The target was a DUF2255 family protein from Actinomycetes, possibly one domain of a longer chain. The binder was a nanobody. Numbering is sequential along each chain.

Target: MTDWNEADLNRIGAAEELDLESERGDGTLRAPVTMWVVRAGDRLYVRSVKGTDGPWYRGTRSRHQGRVRAGGVRADVTFHDAAPNEYADVDAAYRTKYGRYPSIVEHVLTEQARASTLRLEPR

Starting nanobody: QVQLVESGGGSVQAGGSLRLSCAASGSTLSTYTVAWFRQAPGKGREGVAVILYEPYYADAVKGRFTISQDNAKNTLYLQMNSLKPEDTAMYYCAASDSEPSLGTLFRPANFHYWGQGTQVTVSS

Here is the predicted structure of the unmutated complex.
Amino acid sequence: MTDWNEADLNRIGAAEELDLESERGDGTLRAPVTMWVVRAGDRLYVRSVKGTDGPWYRGTRSRHQGRVRAGGVRADVTFHDAAPNEYADVDAAYRTKYGRYPSIVEHVLTEQARASTLRLEPR
Amino acid sequence: QVQLVESGGGSVQAGGSLRLSCAASGSTLSTYTVAWFRQAPGKGREGVAVILYEPYYADAVKGRFTISQDNAKNTLYLQMNSLKPEDTAMYYCAASDSEPSLGTLFRPANFHYWGQGTQVTVSS
Repeated sequence: MTDWNEADLNRIGAAEELDLESERGDGTLRAPVTMWVVRAGDRLYVRSVKGTDGPWYRGTRSRHQGRVRAGGVRADVTFHDAAPNEYADVDAAYRTKYGRYPSIVEHVLTEQARASTLRLEPR
Repeated sequence: QVQLVESGGGSVQAGGSLRLSCAASGSTLSTYTVAWFRQAPGKGREGVAVILYEPYYADAVKGRFTISQDNAKNTLYLQMNSLKPEDTAMYYCAASDSEPSLGTLFRPANFHYWGQGTQVTVSS
């Protein structure tokens, strides 16, 4: 397991948006897609408000690897499925970071959205 | 992946109404962020309306235009009421894999799939 350094955690965790490029089966990158990102402790997470049916989430299933860009940081990552016992901390992070958007927060806290929670691990 | 085809454009007098349709095929439109953009001659594409979690509108069209989606027909709509000559433009249906924040919803660069456009002309 590779840890994020503190500067990258701070920059990515503070960024309003993250760009994600998932790898296709042949290892080439898909076009960047934009989404929210949260920091919980030493970890970074993304969710789809479309849940596991969302096109970008489905794209991560090919190789579970890709690239992210946020807050001026670019990193190659592995996408790990978050365990359900991580959801409460991730939920709280969304409420804290994006609470000024109550409609969006409502959508990211659904069971459907929670099921799409991915932890980003630097590689 | 998803193909988009607009229809319903045409000419109308100021104060009139038009309803644009965007038929989607190849994928289920409801899983995408969907939008209408427009482009007047000599100008860039500008966002008109977007459905991300709920509808959002550009200030210029609020209260006059309504974006809606019929998931059973895999179709996106734009109801345009109280049309003005400045609404004259080519109107484009767009879809995105992205789930952007509200400050960037209307950036054309966030949209990956585009229709061919349908012309709307509003005469004085």

The starting design sat with all three CDRs on the target. CDR3 did most of the work. Its E99 ran backbone to backbone with the target's T34 and used its side chain on S48, V49 and W56. S98 hydrogen-bonded to the backbone of T34, S101 and T104 met the target's E16/E17 corner, and H112 reached the backbone of P32. In CDR2, Y53 lay over the target's V49, I104 and H107, with E54 bonded to S103. In CDR1, Y32 rested on P55, while the backbones of S30 and L52 both held K50.

Structures and binding effects alike are model predictions here and should not be read as experimental findings.

**Trial 1: E54S/S96T**

Trial 1 looked at E54S/S96T, in CDR2 and CDR3 of the starting design. Predicted call: reduces binding. The start remained the current lead. E54 had hydrogen-bonded to the target's S103, and S54 made no lasting contact there. Position 96 touched nothing on the target before or after. The shorter serine probably could not reach S103, though the pair was not separated.

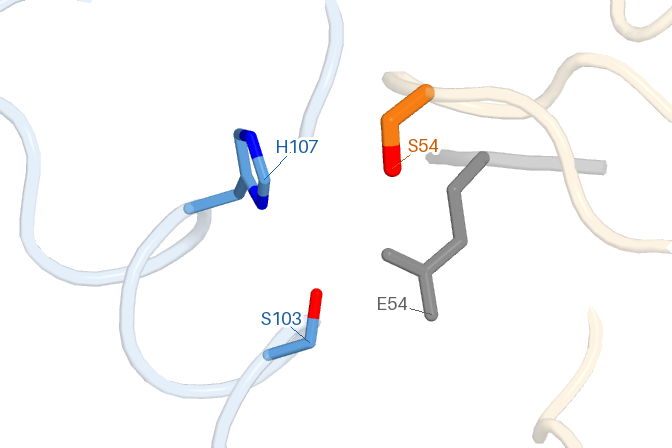
Close-up of E54S beside the target's S103 and H107, with the old side chain gray, the new one orange and the target's residues blue. Only one of the repeated predictions is pictured each time, with dashes for its possible hydrogen bonds; some don't hold up in repeat predictions, and the text doesn't count them.

**Trial 2: P100A**

Carrying P100A, the complex with the target was predicted to be far less stable than the current lead, which stayed as it was. P100, in CDR3, had only brushed the target's E17 and T34. A100 gained a backbone-to-backbone hydrogen bond with T34 and rested against it, but the neighboring S101 lost its hydrogen bond to E16 and its packing against E16 and E17. Proline is the more rigid residue, so the swap may have let the loop shift at S101's expense.

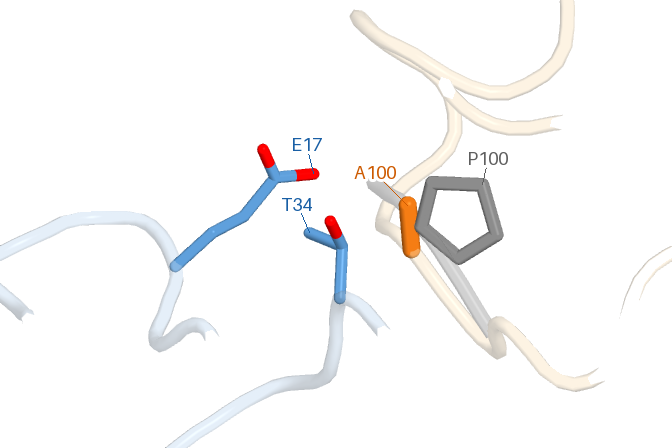
Close-up of P100A beside the target's E17 and T34.

**Trial 3: S30I/S98K**

My guess, following the model, is that S30I/S98K weakens binding by a large margin. The start was kept. S30, in CDR1, had held the target's K50 through its backbone, and S98, in CDR3, had hydrogen-bonded to the backbone of T34. The model did not place either new side chain reliably, so no replacement contacts can be read. A long, charged lysine probably fits poorly where a small serine sat, but S30I may have contributed.

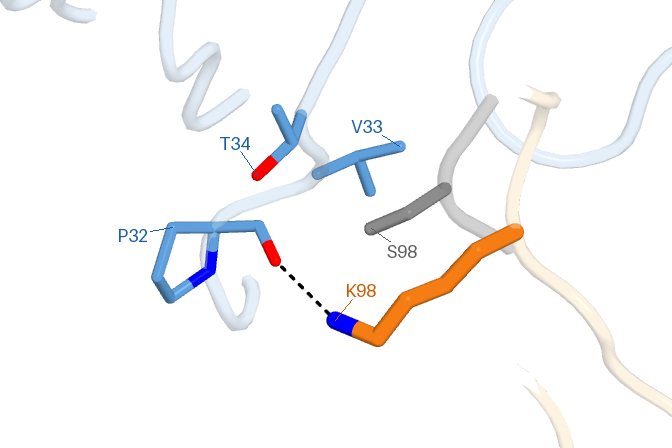
Close-up of S98K beside the target's P32, V33 and T34.

**Trial 4: T31I/S101L**

Given T31I/S101L, the model would expect binding that is improved, and the pair became the current lead. In CDR1, T31 had been loosely near the target's K50, D53 and P55; I31 settled against P55. In CDR3, S101 gave up its side-chain hydrogen bonds to E16 and W36, but L101 spread over E16, E17, W36, Y98 and Y101 and kept its backbone bond to E17. The larger side chains likely covered more of the target, though the trial does not say which mattered more.

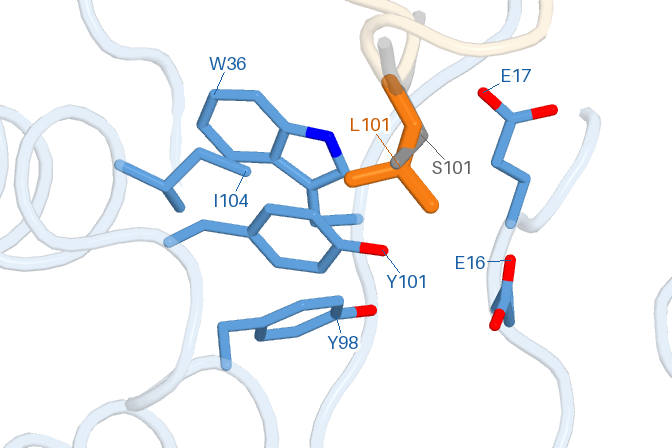
Close-up of S101L beside the target's E16, E17, W36, Y98, Y101 and I104.

**Trial 5: S98G/E99T**

The next trial looked at S98G/E99T, adjacent CDR3 substitutions on the new lead. Predicted call: strongly reduces binding. Neither was carried forward. S98 lost its hydrogen bond to the backbone of the target's T34. E99 had bonded to T34, S48, W56 and the backbone of V49; T99 kept only packing against V49. The binder's R107 gained a salt bridge with the target's E17, but the backbone bonds from Y32 and L52 to K50 disappeared. Glycine has no side chain to bond with and threonine is shorter and uncharged, which plausibly explains much of the loss.

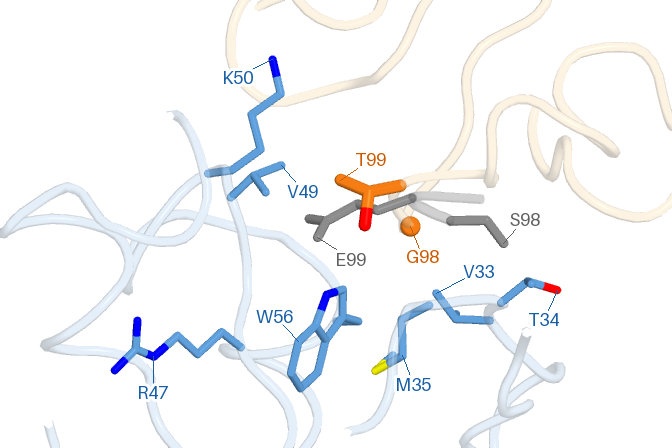
Close-up of S98G/E99T beside the target's V33, T34, M35, R47, V49, K50 and W56.

**Trial 6: D97F/E99Q**

Carrying D97F/E99Q, the complex was modelled as far less stable than the current lead, which did not change. F97 touched the same two target residues as D97 had, V33 and P55. Q99 kept the backbone pairing with T34 and reached the backbones of R47 and V49, but lost the hydrogen bonds to S48 and W56. Both substitutions removed a negative charge, a plausible cost beside a target surface that includes R47 and K50. The trial cannot divide the blame.

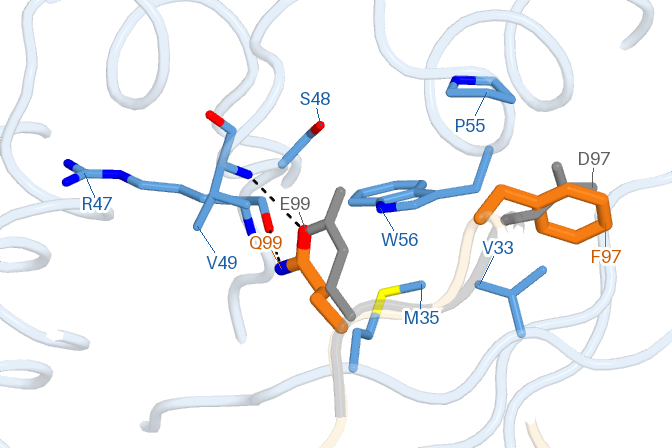
Close-up of D97F/E99Q beside the target's V33, M35, R47, S48, V49, P55 and W56.

**Trial 7: L52W/L101A**

My guess, again from the predictions, is that L52W/L101A weakens binding substantially. The current lead stood. L52, in CDR2, had packed against the target's W36 and V49 and held K50 through its backbone; W52 was left with only loose proximity to K50 and I104. In CDR3, A101 kept the backbone bond to E17 and some contact with it, but lost E16, W36, Y98 and Y101. Tryptophan was probably too bulky at 52 and alanine too short at 101, though they were tried only together.

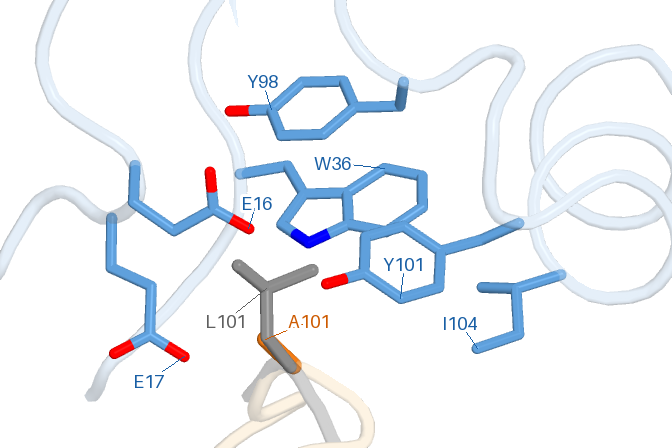
Close-up of L101A beside the target's E16, E17, W36, Y98, Y101 and I104.

**Trial 8: L52F/Y53E**

Given L52F/Y53E, the model would expect binding that is diminished, so the lead was retained. F52 lay against the target's V49 and I104 but gave up W36 and the backbone bond to K50. Y53 had covered S103, I104 and H107 and bonded to the backbone of I104. E53 formed a salt bridge with K50 and kept only H107 from that set. The new charge pairing apparently did not repay the lost contacts, whichever substitution cost more.

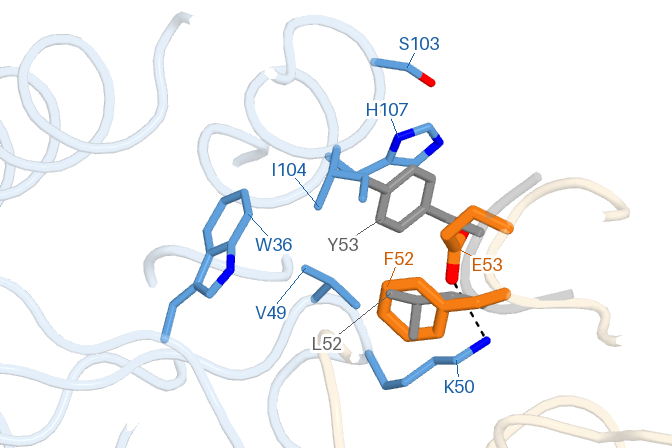
Close-up of L52F/Y53E beside the target's W36, V49, K50, S103, I104 and H107.

**Trial 9: Y56F**

This trial looked at Y56F, a single substitution in CDR2. Predicted call: does nothing to binding. The current lead was left alone. Y56 had sat only at the fringe of the target's S103, and F56 made no lasting contact. Nearby, Y53 lost its hydrogen bond to the backbone of I104. The two side chains differ by one hydroxyl, which seems to have done little useful work here.

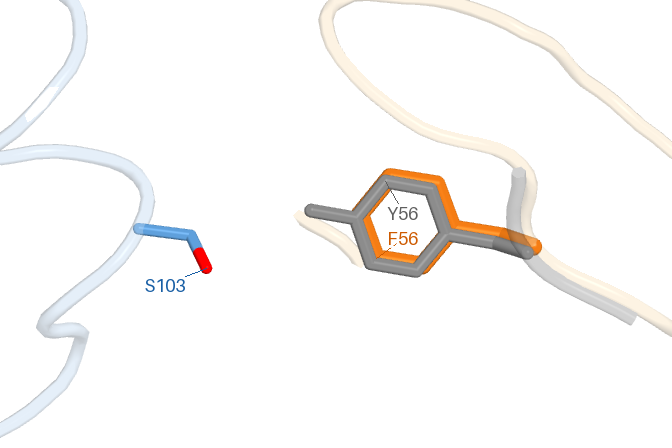
Close-up of Y56F beside the target's S103.

**Trial 10: Y53V/P100A**

Carrying Y53V/P100A, the complex was predicted to be more stable than the current lead and replaced it. V53 gave up the target's S103 and I104 but rested on V49 and H107. A100 lay against T34, as P100 had, and T104 gained contact with T34. Y32 lost its backbone bond to K50, and L101 lost Y98. P100A had fared badly alone on the start; here, with L101 beside it, contact with E16 and E17 survived. That may be why it was tolerated, but Y53V could account for the gain.

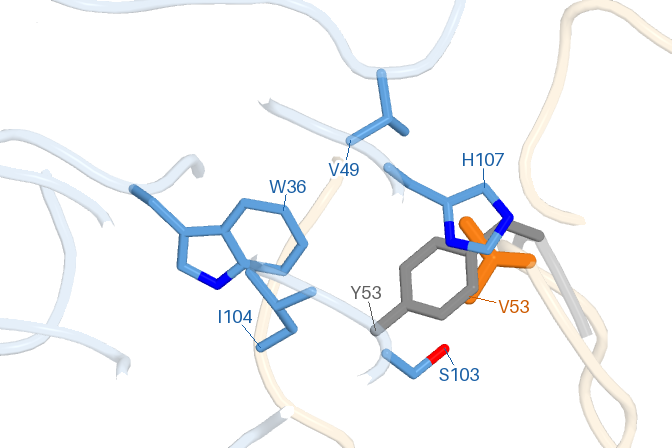
Close-up of Y53V beside the target's W36, V49, S103, I104 and H107.

**Trial 11: A100T**

My guess, on the model's evidence, is that A100T weakens binding. A100 stayed in the lead. T100 still lay against the target's T34 and added a hydrogen bond to E17. In exchange, L52 lost its packing against W36 and T104 lost T34. The extra polar bond did not translate into better predicted binding, perhaps because the larger side chain disturbed its neighbors.

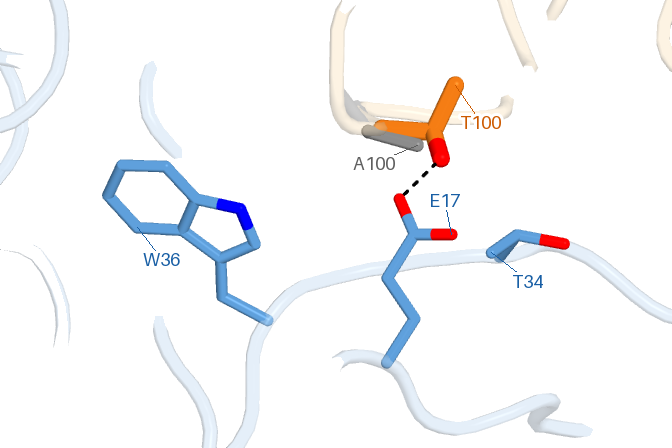
Close-up of A100T beside the target's E17, T34 and W36.

**Trial 12: E54F/H112D**

Given E54F/H112D, the model would expect binding that is greatly diminished, and the current lead was unchanged. F54 packed against the target's S103 and I104, where E54 had made only slight contact with S103. In CDR3, H112 had hydrogen-bonded to the backbone of P32; D112 held nothing. L101 also came away from E16 and E17. Aspartate is shorter than histidine and negatively charged, which probably suited position 112 poorly, but F54 was not tested apart from it.

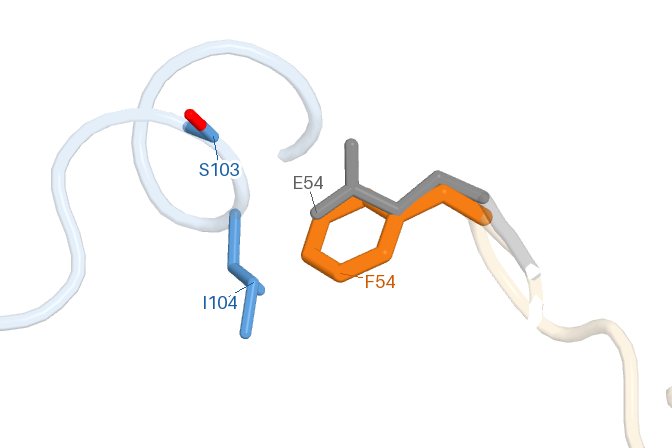
Close-up of E54F beside the target's S103 and I104.

**Trial 13: F111M**

Next, the trial looked at F111M, late in CDR3. Predicted call: enhances binding. M111 entered the current lead. Neither side chain touched the target, and no contact elsewhere was recorded as changing. The contacts therefore do not explain the gain; an effect within the binder's own loop is possible but unproven.

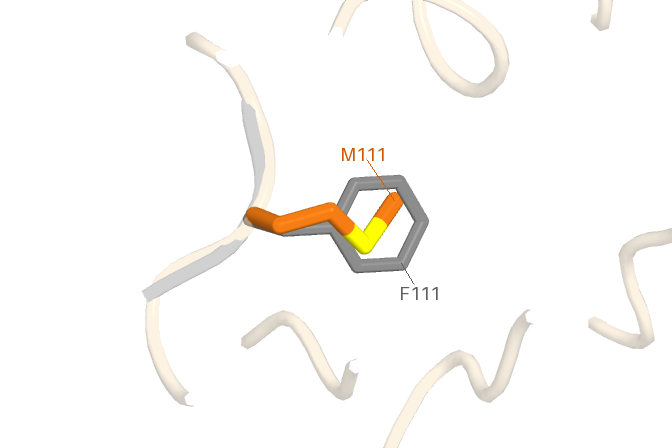
Close-up of F111M, with no target residue close enough to be drawn.

**Trial 14: E99Q/N110D**

Carrying E99Q/N110D, the complex was computed to be less stable than the current lead, so E99 and N110 stayed. Q99 kept nearly all of E99's contacts, including the hydrogen bonds to the target's S48 and W56, losing only its packing against W56. D110 lost N110's hydrogen bond to T34. Charge changed at both positions, removed at 99 and added at 110, and either change could plausibly have hurt.

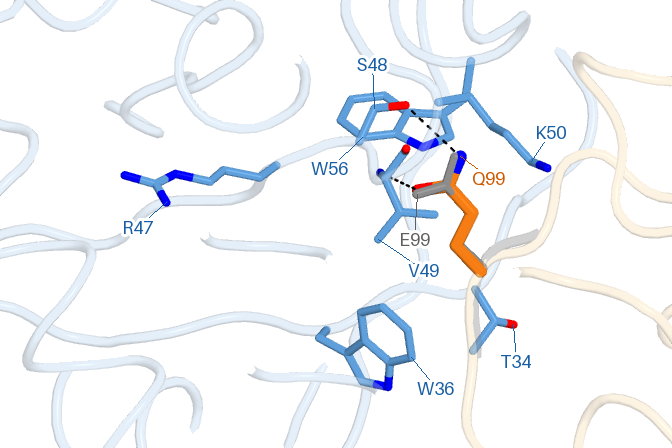
Close-up of E99Q beside the target's T34, W36, R47, S48, V49, K50 and W56.

**Trial 15: E99Q/A100P**

My guess, as the model has it, is that E99Q/A100P weakens binding by a wide margin. The lead did not move. Q99 kept bonds to the target's T34 and W56 and gained others to W36 and R47, but lost S48. P100 only grazed E17, T34 and W36. L52 lost V49 and its backbone bond to K50, while D97 gained W56. Rigid proline may have strained this stretch, although Q99 came with it.

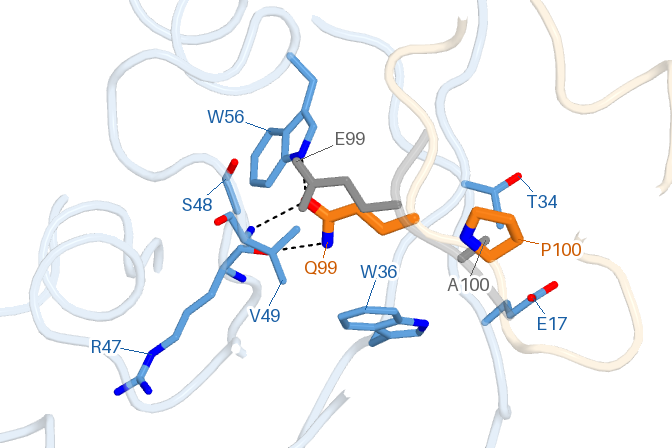
Close-up of E99Q/A100P beside the target's E17, T34, W36, R47, S48, V49 and W56.

**Trial 16: A100Y**

Given A100Y, the model would expect binding that is diminished, and alanine was kept. Y100 touched far more of the target than A100: E16, E17, T34, M35 and W36, plus a backbone pairing with T34. But L101 lost its packing against E16 and its backbone bond to E17, and L52 lost W36. The bulky ring probably displaced neighbors that were already well placed.

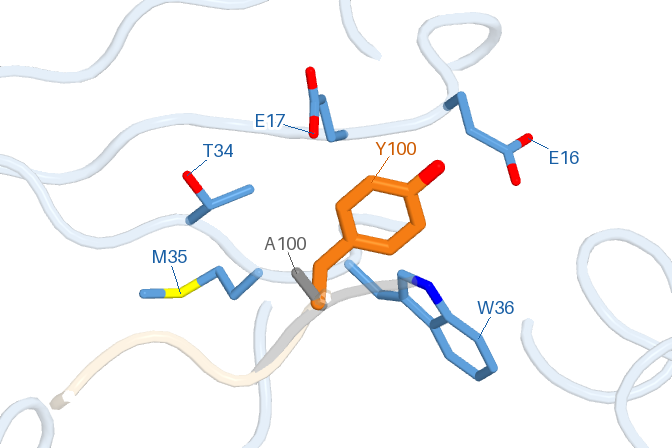
Close-up of A100Y beside the target's E16, E17, T34, M35 and W36.

**Trial 17: L101N**

This trial looked at L101N in CDR3. Predicted call: does nothing to binding. L101 was retained. N101 kept contact with the target's E16, E17 and Y101 and the backbone bond to E17, then added side-chain hydrogen bonds to E16 and W36. In CDR2, L52 exchanged W36 for I104, and V53 picked up S103 and I104. Polar bonding probably made up for lost greasy surface, leaving little net change.

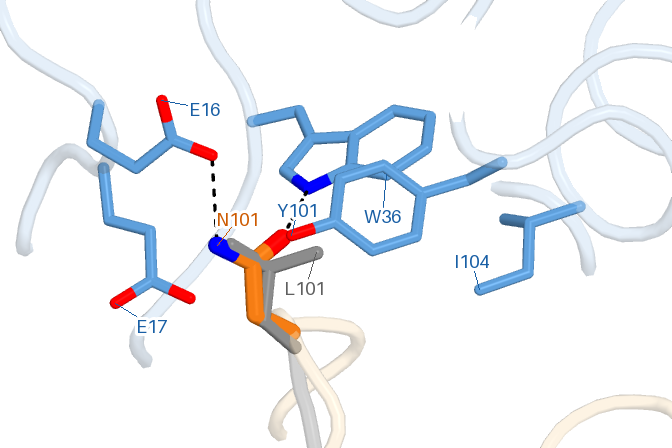
Close-up of L101N beside the target's E16, E17, W36, Y101 and I104.

**Trial 18: I31G**

Carrying I31G, the complex was predicted to be less stable than the current lead, so I31 remained. I31 had packed against the target's P55; G31 was only loosely near K50, G54 and P55. Glycine has no side chain to cover the proline, the likeliest reason for the drop.

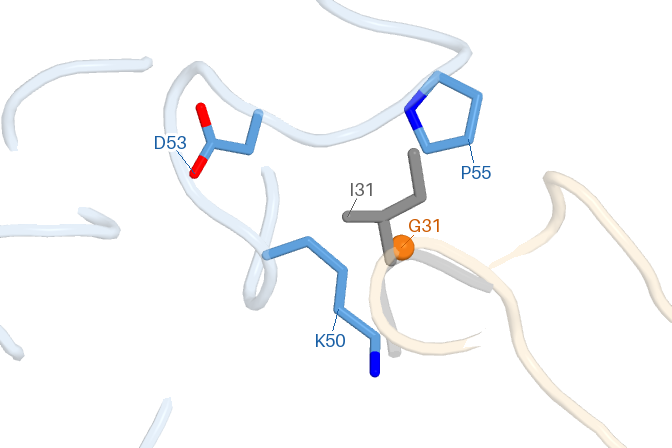
Close-up of I31G beside the target's K50, D53 and P55.

**Where the design ended**

The best design was the lead set in trial 13, carrying T31I/Y53V/P100A/S101L/F111M. It was predicted to bind far better than the start.

Final nanobody: QVQLVESGGGSVQAGGSLRLSCAASGSTLSIYTVAWFRQAPGKGREGVAVILVEPYYADAVKGRFTISQDNAKNTLYLQMNSLKPEDTAMYYCAASDSEALLGTLFRPANMHYWGQGTQVTVSS

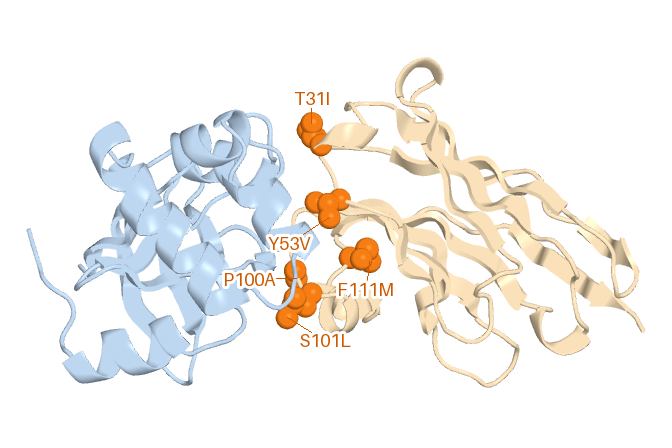
The whole final complex, target pale blue and binder pale orange, with the side chains that differ from the start shown as orange spheres.

**What this target wants from a binder**

The predictions favor a CDR3 that runs along the target's T34 and reaches S48, V49 and W56. Glutamate is the preferred residue at 99: glutamine or threonine there always came with a drop, though never tested alone. Position 98 favors a small side chain that can hydrogen-bond, since serine outperformed glycine and lysine in paired trials. Position 100 favors alanine once leucine is at 101; threonine and tyrosine each lowered predicted binding despite added contacts, so more contact is not a goal in itself. Position 101 needs enough side chain to cover E16, E17 and Y101, and leucine and asparagine served equally well.

Around that core, isoleucine at 31 is favored for covering P55, and glycine should be avoided. Leucine at 52 is the safer choice over tryptophan or phenylalanine, and valine at 53 over glutamate, with the caution that these came in pairs. The same caution applies to keeping E54 near S103, H112 at the backbone of P32 and N110 at T34. Y56 can lose its hydroxyl without predicted cost. Methionine at 111 is favored for reasons the contacts do not show.